# Fitting a nanobody to a prefoldin subunit

A protein surface that mixes hydrocarbon with charged groups poses a double problem: a binder must cover the oily parts without stranding a charge away from water. The site considered here, formed by helices and strands of a prefoldin subunit from Saccharomycetales yeasts, is such a surface. All structures are modelled, so every effect on binding is a prediction rather than a measurement.

Target: MSEAEKQQAQEQKAQQLQAQYNNYQEALTELQSQLSTITSQVSEHNIVDKTLAEIPPEKRNGRKCFKMIGGVLVEKTVDEVIKILDEEKKQLLQTREEVEKSFVSTKKEMEQWMTKNKVKIMRQ

Starting nanobody: ELQLVESGGGLVQAGGSLTVSCAASGRPISSYLMAWSRQAPGKERELVAGITQRGATGYADTVKGRFTISRDNAKNTLYLQMNSLKPEDTAMYYCAAFRSDLIVSVDLLAYWGQGTQVTVSG

Co-folded model of the target and the binder:
């Protein structure tokens, strides 16, 4: 292999390593964005749950509010909405756990790939 | 700070129509879920209609088909068109803005106006 061919192969490998590193970073950034969104949604559910729970139980069955369902506002009693919000929060927490697992596994995969390809961690 | 001022209330005969308006200042309403509520003498405040930031609407069963909520984000104004008015629609009408995308409830922290009186006679 000529010196020119060795130089070209080395540069091409470096570009491939940089592209793969960027792919890992983009994936981690997307997962972090999803986690941020889900966490904000859970926080909003917690605030609403607390406020509705302060309504005297005897008033909840008759008290009306609007709940977003399928892109439409639907009139529901407070008791009905509490049940719907509890289920929605449960699903959000389950989804967050799945995204957290994906983040951890992607980060671990990146670190193993960096070790195998002798990619040094940039200054932190 | 968001400030809301209702106007357009008045006396109207049963079967008639009326539009009430809510002028907002301080912040754009485009960021808020907007709603109308009403309170008749001796009764608790009740929700009438809501409209999301994206324009999806909802109505109390008692006004569905008769009332139309709309928003004009460019004018920072919320509207309620009331048709086929009944004496039981007589109330003080309040404009409200909510930070939440989940629900609209009179029990949530929101910005409220002072109200405009609608009286339906006869």
């Amino acid at each position: 292999m000529s010196e020119a061919e060795k130089q070209q192969a080395q540069e091409q490998k470096a570009q491939q390593l940089q592209a793969q590193y960027n792919n890992y970073q983009e994936a981690l950034t997307e997962l972090q964005s999803q986690l941020s969104t889900i966490t904000s949604q859970v926080s909003e559910h917690n605030i609403v749950d607390k406020t509705l729970a302060e309504i005297p139980p005897e008033k909840r069955n008759g008290r009306k509010c609007f709940k977003m369902i399928g892109g439409v506002l639907v009139e529901k009693t407070v008791d009905e909405v509490i049940k719907i919000l509890d289920e929605e929060k449960k699903q959000l927490l389950q989804t967050r756990e799945e995204v957290e697992k994906s983040f951890v596994s992607t980060k671990k995969e990146m670190e193993q790939w960096m070790t195998k390809n002798k990619v040094k961690i940039m200054r932190q | 700070e968001l400030q809301l001022v209702e106007s357009g209330g008045g006396l109207v005969q049963a079967g008639g129509s009326l539009t009430v308006s809510c002028a907002a200042s301080g912040r754009p309403i485009s960021s808020y879920l907007m709603a109308w509520s009403r309170q008749a003498p001796g009764k608790e405040r009740e929700l009438v209609a809501g409209i999301t930031q994206r324009g999806a609407t909802g109505y109390a069963d008692t006004v569905k088909g008769r009332f139309t909520i709309s928003r004009d984000n460019a004018k920072n104004t919320l509207y309620l068109q009331m048709n086929s008015l009944k004496p039981e629609d007589t109330a003080m009408y309040y404009c409200a803005a909510f930070r939440s995308d989940l629900i609209v409830s009179v029990d949530l922290l929101a910005y409220w106006g002072q109200g405009t009186q609608v009286t339906v006679s006869g």

Each chain is numbered sequentially, without an antibody numbering scheme. All changes are to the nanobody, and each variant is built from and compared with the best design so far, initially the starting sequence.

## CDR3 and CDR2 across the helices and strands

The first variant is T57S/L108D. In CDR2, T57 grazes target V72 and L73, while in CDR3, L108 rests on the target's helical V48 and T51. Predicted binding is far weaker, and no reliable pose emerges. Placing a carboxylate against a largely nonpolar patch is a likely cause, although T57S may contribute.

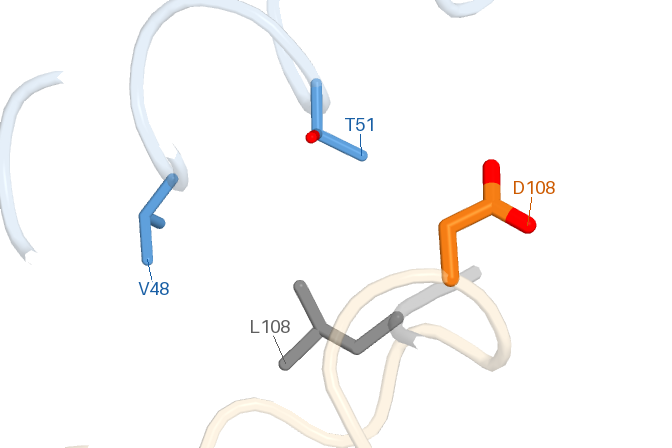
L108D beside target V48 and T51, with the old side chain gray, the new one orange and target residues blue. The close-ups each come from a single predicted structure, whose polar contacts are dashed; the description keeps to bonds found in a majority of the models.

Y59D replaces a CDR2 tyrosine that lightly touches target F66 and E75. Predicted binding is about the same. Aspartate makes the same glancing contacts, suggesting that the ring adds little. The change is not kept.

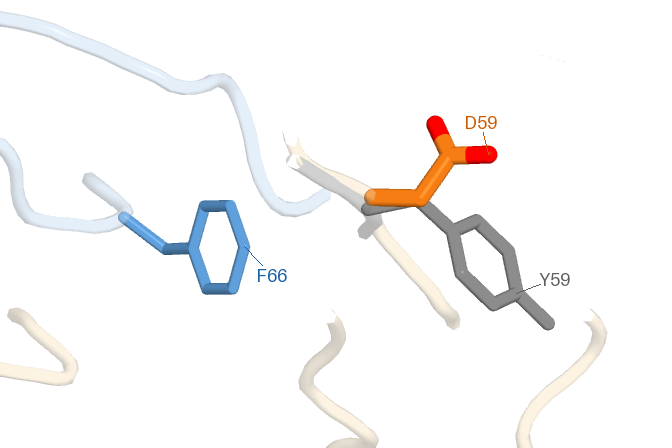
Y59D near target F66.

S100D/D107I alters two polar CDR3 residues: S100 hydrogen-bonds to target E44, and D107 lies against target I55 while forming a salt bridge with R63. The modelled interface deteriorates sharply, leaving no dependable pose. Repulsion from target E44 and loss of the salt bridge are both plausible causes.

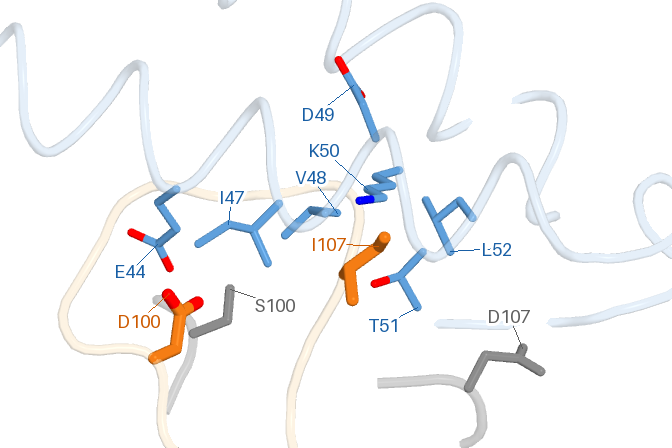
S100D/D107I laid onto the earlier pose, along the target helix from E44 to L52.

V104T changes a CDR3 residue that meets target F66 through both side-chain packing and a backbone-to-backbone hydrogen bond. Predicted binding becomes much weaker, with no convincing placement. Threonine has nearly the shape of valine, so the likely cost is a hydroxyl where a methyl suited the hydrophobic surroundings.

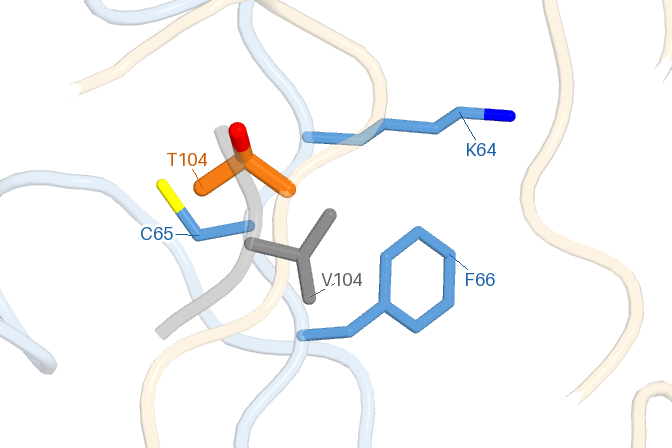
V104T beside target strand residues K64, C65 and F66.

In G58D/S105Y, both original residues make only faint contact: CDR2's G58 with target F66 and L73, and CDR3's S105 with target L52 and C65. The modelled interface deteriorates greatly, and the pose is uncertain. Either small residue may occupy a space too tight for its replacement.

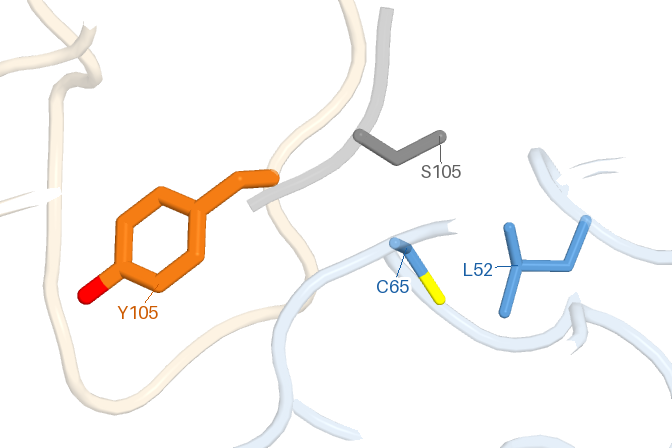
S105Y laid onto the earlier pose, near target L52 and C65.

S105M changes only the serine beside target L52 and C65. Predicted binding is weaker, again without a trustworthy pose. Together with the tyrosine variant, this suggests limited room at position 105.

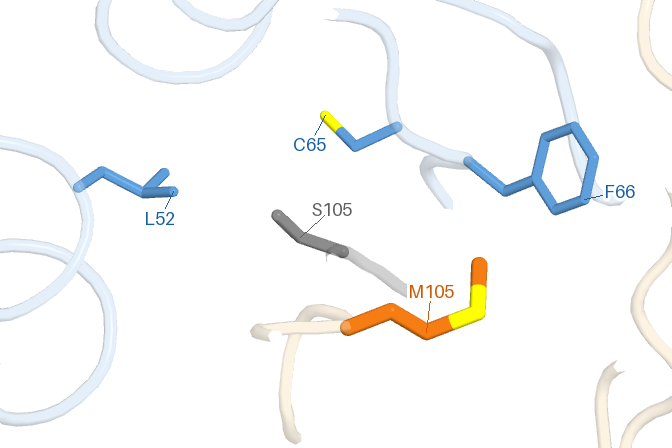
S105M superimposed on the earlier pose, with target L52, C65 and F66.

## The pocket between helices and strand

A56M/I103F pairs a peripheral position with a central one. A56 in CDR2 brushes target G71 and L73, whereas I103 in CDR3 nestles among target V48, L52, K67 and V81. Predicted binding is far weaker, and the nanobody cannot be placed with confidence. A rigid ring may overfill the pocket, though the methionine's effect cannot be separated.

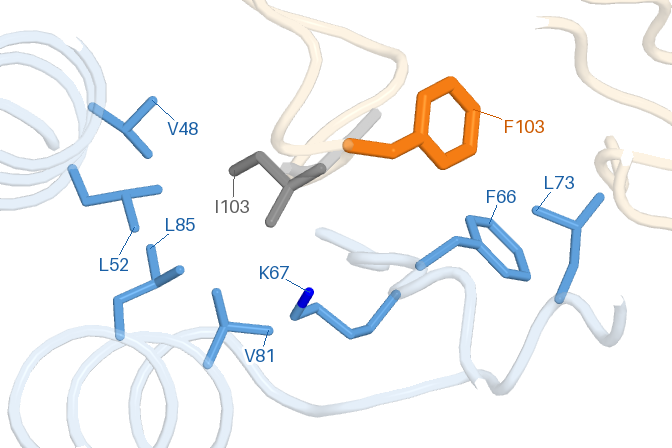
I103F among target residues including V48, L52, K67 and V81.

T57L/I103W replaces the same pocket isoleucine, along with the threonine that skims target V72 and L73. The modelled interface deteriorates and yields no reliable pose. Crowding is again plausible, but the accompanying changes differ, so these variants cannot rank tryptophan against phenylalanine. The starting sequence remains the best design so far.

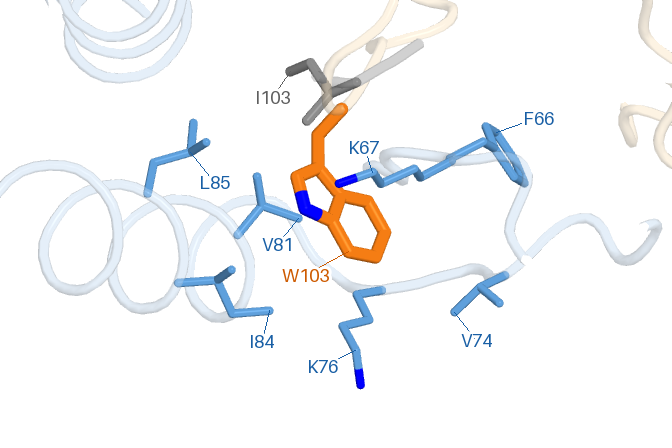
I103W with target residues including F66, K67, V81 and L85.

## The helix around target E44

F98R/L102T changes two CDR3 residues. F98 has no persistent target contact, while L102 packs against target E44, H45 and L85 and shares a backbone hydrogen bond with M68. The modelled interface improves, and both changes carry forward. R98 forms a salt bridge with target E44. T102 keeps the backbone bond but gives up the leucine's packing, and nanobody I103 loses contact with target L52. The new charge pair may outweigh these losses, but neither change is tested alone.

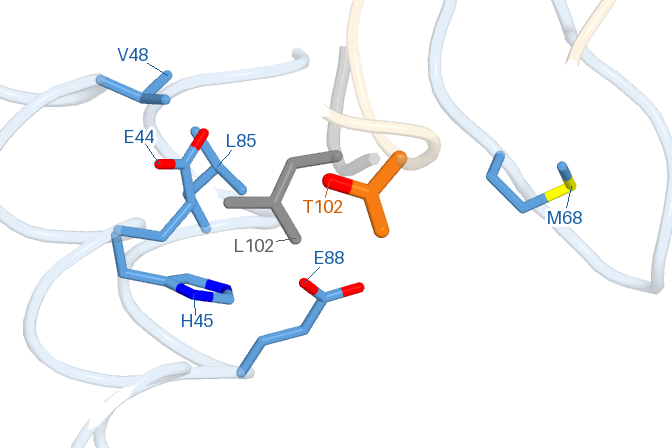
L102T near target residues including E44, H45, M68 and L85.

## CDR2 on the strand face

T52W replaces a CDR2 threonine lying against target M68 and L73. Predicted binding is much weaker. Tryptophan keeps both contacts and reaches target F66, and nanobody D107 gains packing against target R63. However, framework L47 loses its contact with target C65, and nanobody T57 loses a backbone hydrogen bond to target L73. The bulky ring probably displaces its neighbors.

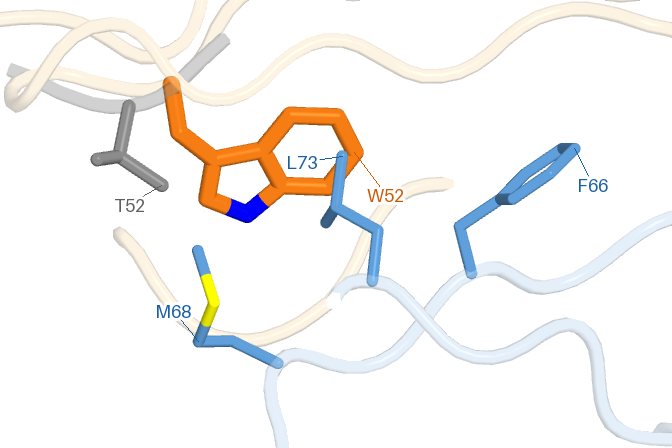
T52W against target F66, M68 and L73.

Y59M revisits the tyrosine at the fringe of target F66 and E75. The modelled interface holds roughly level, and tyrosine is retained. Methionine just brushes target F66, consistent with a position that contributes little.

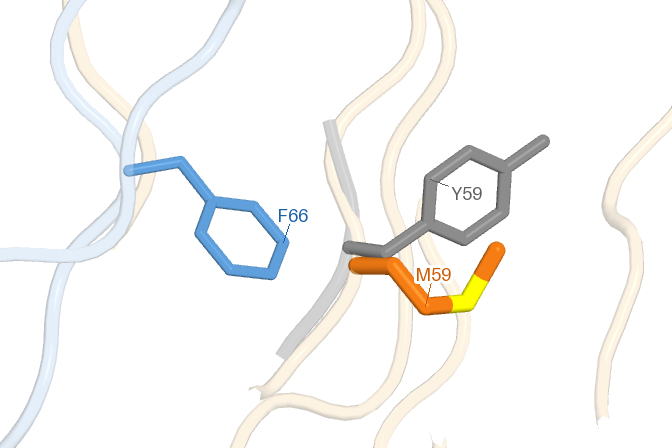
Y59M beside target F66.

## CDR3 in the pocket and along its rims

I103V shortens the pocket residue, which now touches target V48 and V81, by one carbon. Predicted binding is stronger, making this the best design so far. Valine retains those partners and adds target C65 and L85. The smaller branched side chain seems to let the loop seat more snugly, which also fits the aromatic variants' outcomes.

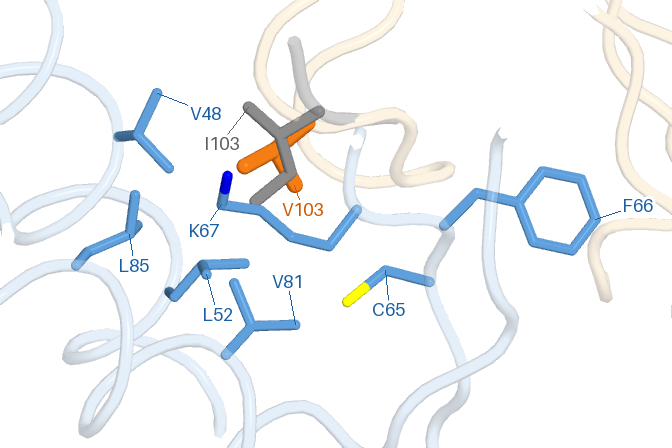
I103V amid target residues including V48, C65, V81 and L85.

R98Q/D101S removes two CDR3 charges: R98 pairs with target E44, and D101 grazes target M68 and L73. Predicted binding is essentially unchanged, and the variant is set aside. Neither new residue holds a steady contact, and nanobody S100 loses its hydrogen bond to target E44. The contacts do not explain why these losses cost so little, which cautions against treating R98 as essential.

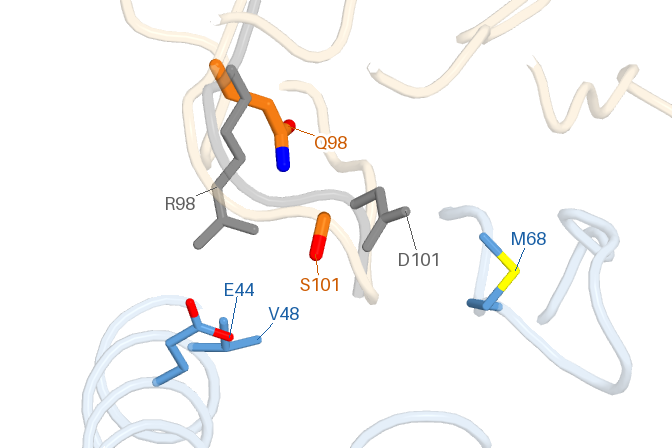
R98Q/D101S with target E44, V48 and M68.

V104L enlarges the valine that is backbone-bonded to target F66 and now packs against both F66 and L73. The modelled interface deteriorates. Leucine preserves the interactions with target F66 but loses L73, although nanobody T52 gains packing against target M68. Alongside V104T, this suggests that both shape and nonpolar character matter here.

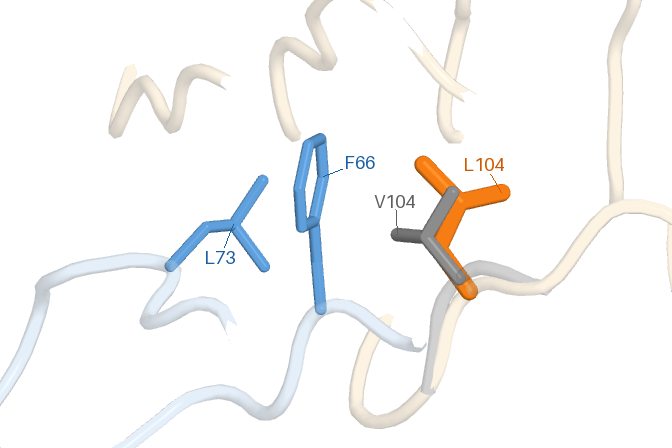
V104L against target F66 and L73.

S100R/T102L changes two residues that, in the best design so far, hydrogen-bond to target E44. T102 also packs against that glutamate and bonds to the backbone of target M68. The modelled interface improves, and both changes are kept. R100 lies against target E44 and forms a salt bridge with it, while L102 keeps the backbone bond and covers target E44, H45 and L85. Charge pairing and restored packing may both help, but their shares are unknown.

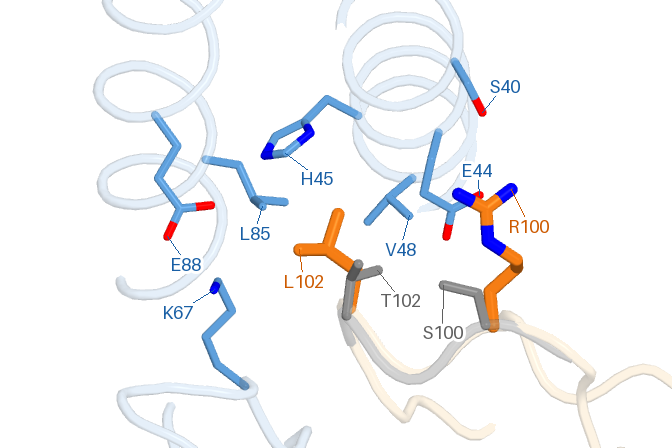
S100R/T102L with target residues including E44, H45 and L85.

## The whole interface

The best design overall carries F98R/S100R/I103V, with position 102 back to leucine. Its predicted binding is far stronger than that of the starting nanobody, and its interface is modelled with confidence.

Final nanobody: ELQLVESGGGLVQAGGSLTVSCAASGRPISSYLMAWSRQAPGKERELVAGITQRGATGYADTVKGRFTISRDNAKNTLYLQMNSLKPEDTAMYYCAARRRDLVVSVDLLAYWGQGTQVTVSG

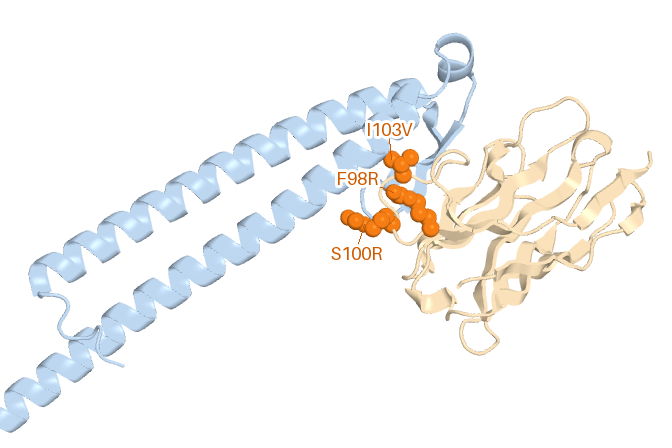
The final complex, with the target pale blue, the nanobody pale orange and side chains that differ from the start as orange spheres.

The predictions favor a binder whose CDR3 carries the interface with well-fitted aliphatic side chains: V103 in the pocket, V104 on target F66 and L73, and L102 and L108 against the helices. Backbone hydrogen bonds tie positions 102 and 104 to target M68 and F66, and framework L47 covers target C65 and F66.

Around this core, they favor complementary charges. Arginines at 98 and 100 face target E44, although the need for R98 is uncertain. Nanobody D107 pairs with target R63, and the nanobody's own framework E44 pairs with target K59 and R63.

Position 59 tolerates both replacements tried. The predictions disfavor bulk at 52 or 105 and a polar or longer side chain at 104. On the less certain evidence of paired changes, they also argue against aromatic rings at 103, aspartate at 58, 100 or 108, and removing the negative charge at 107.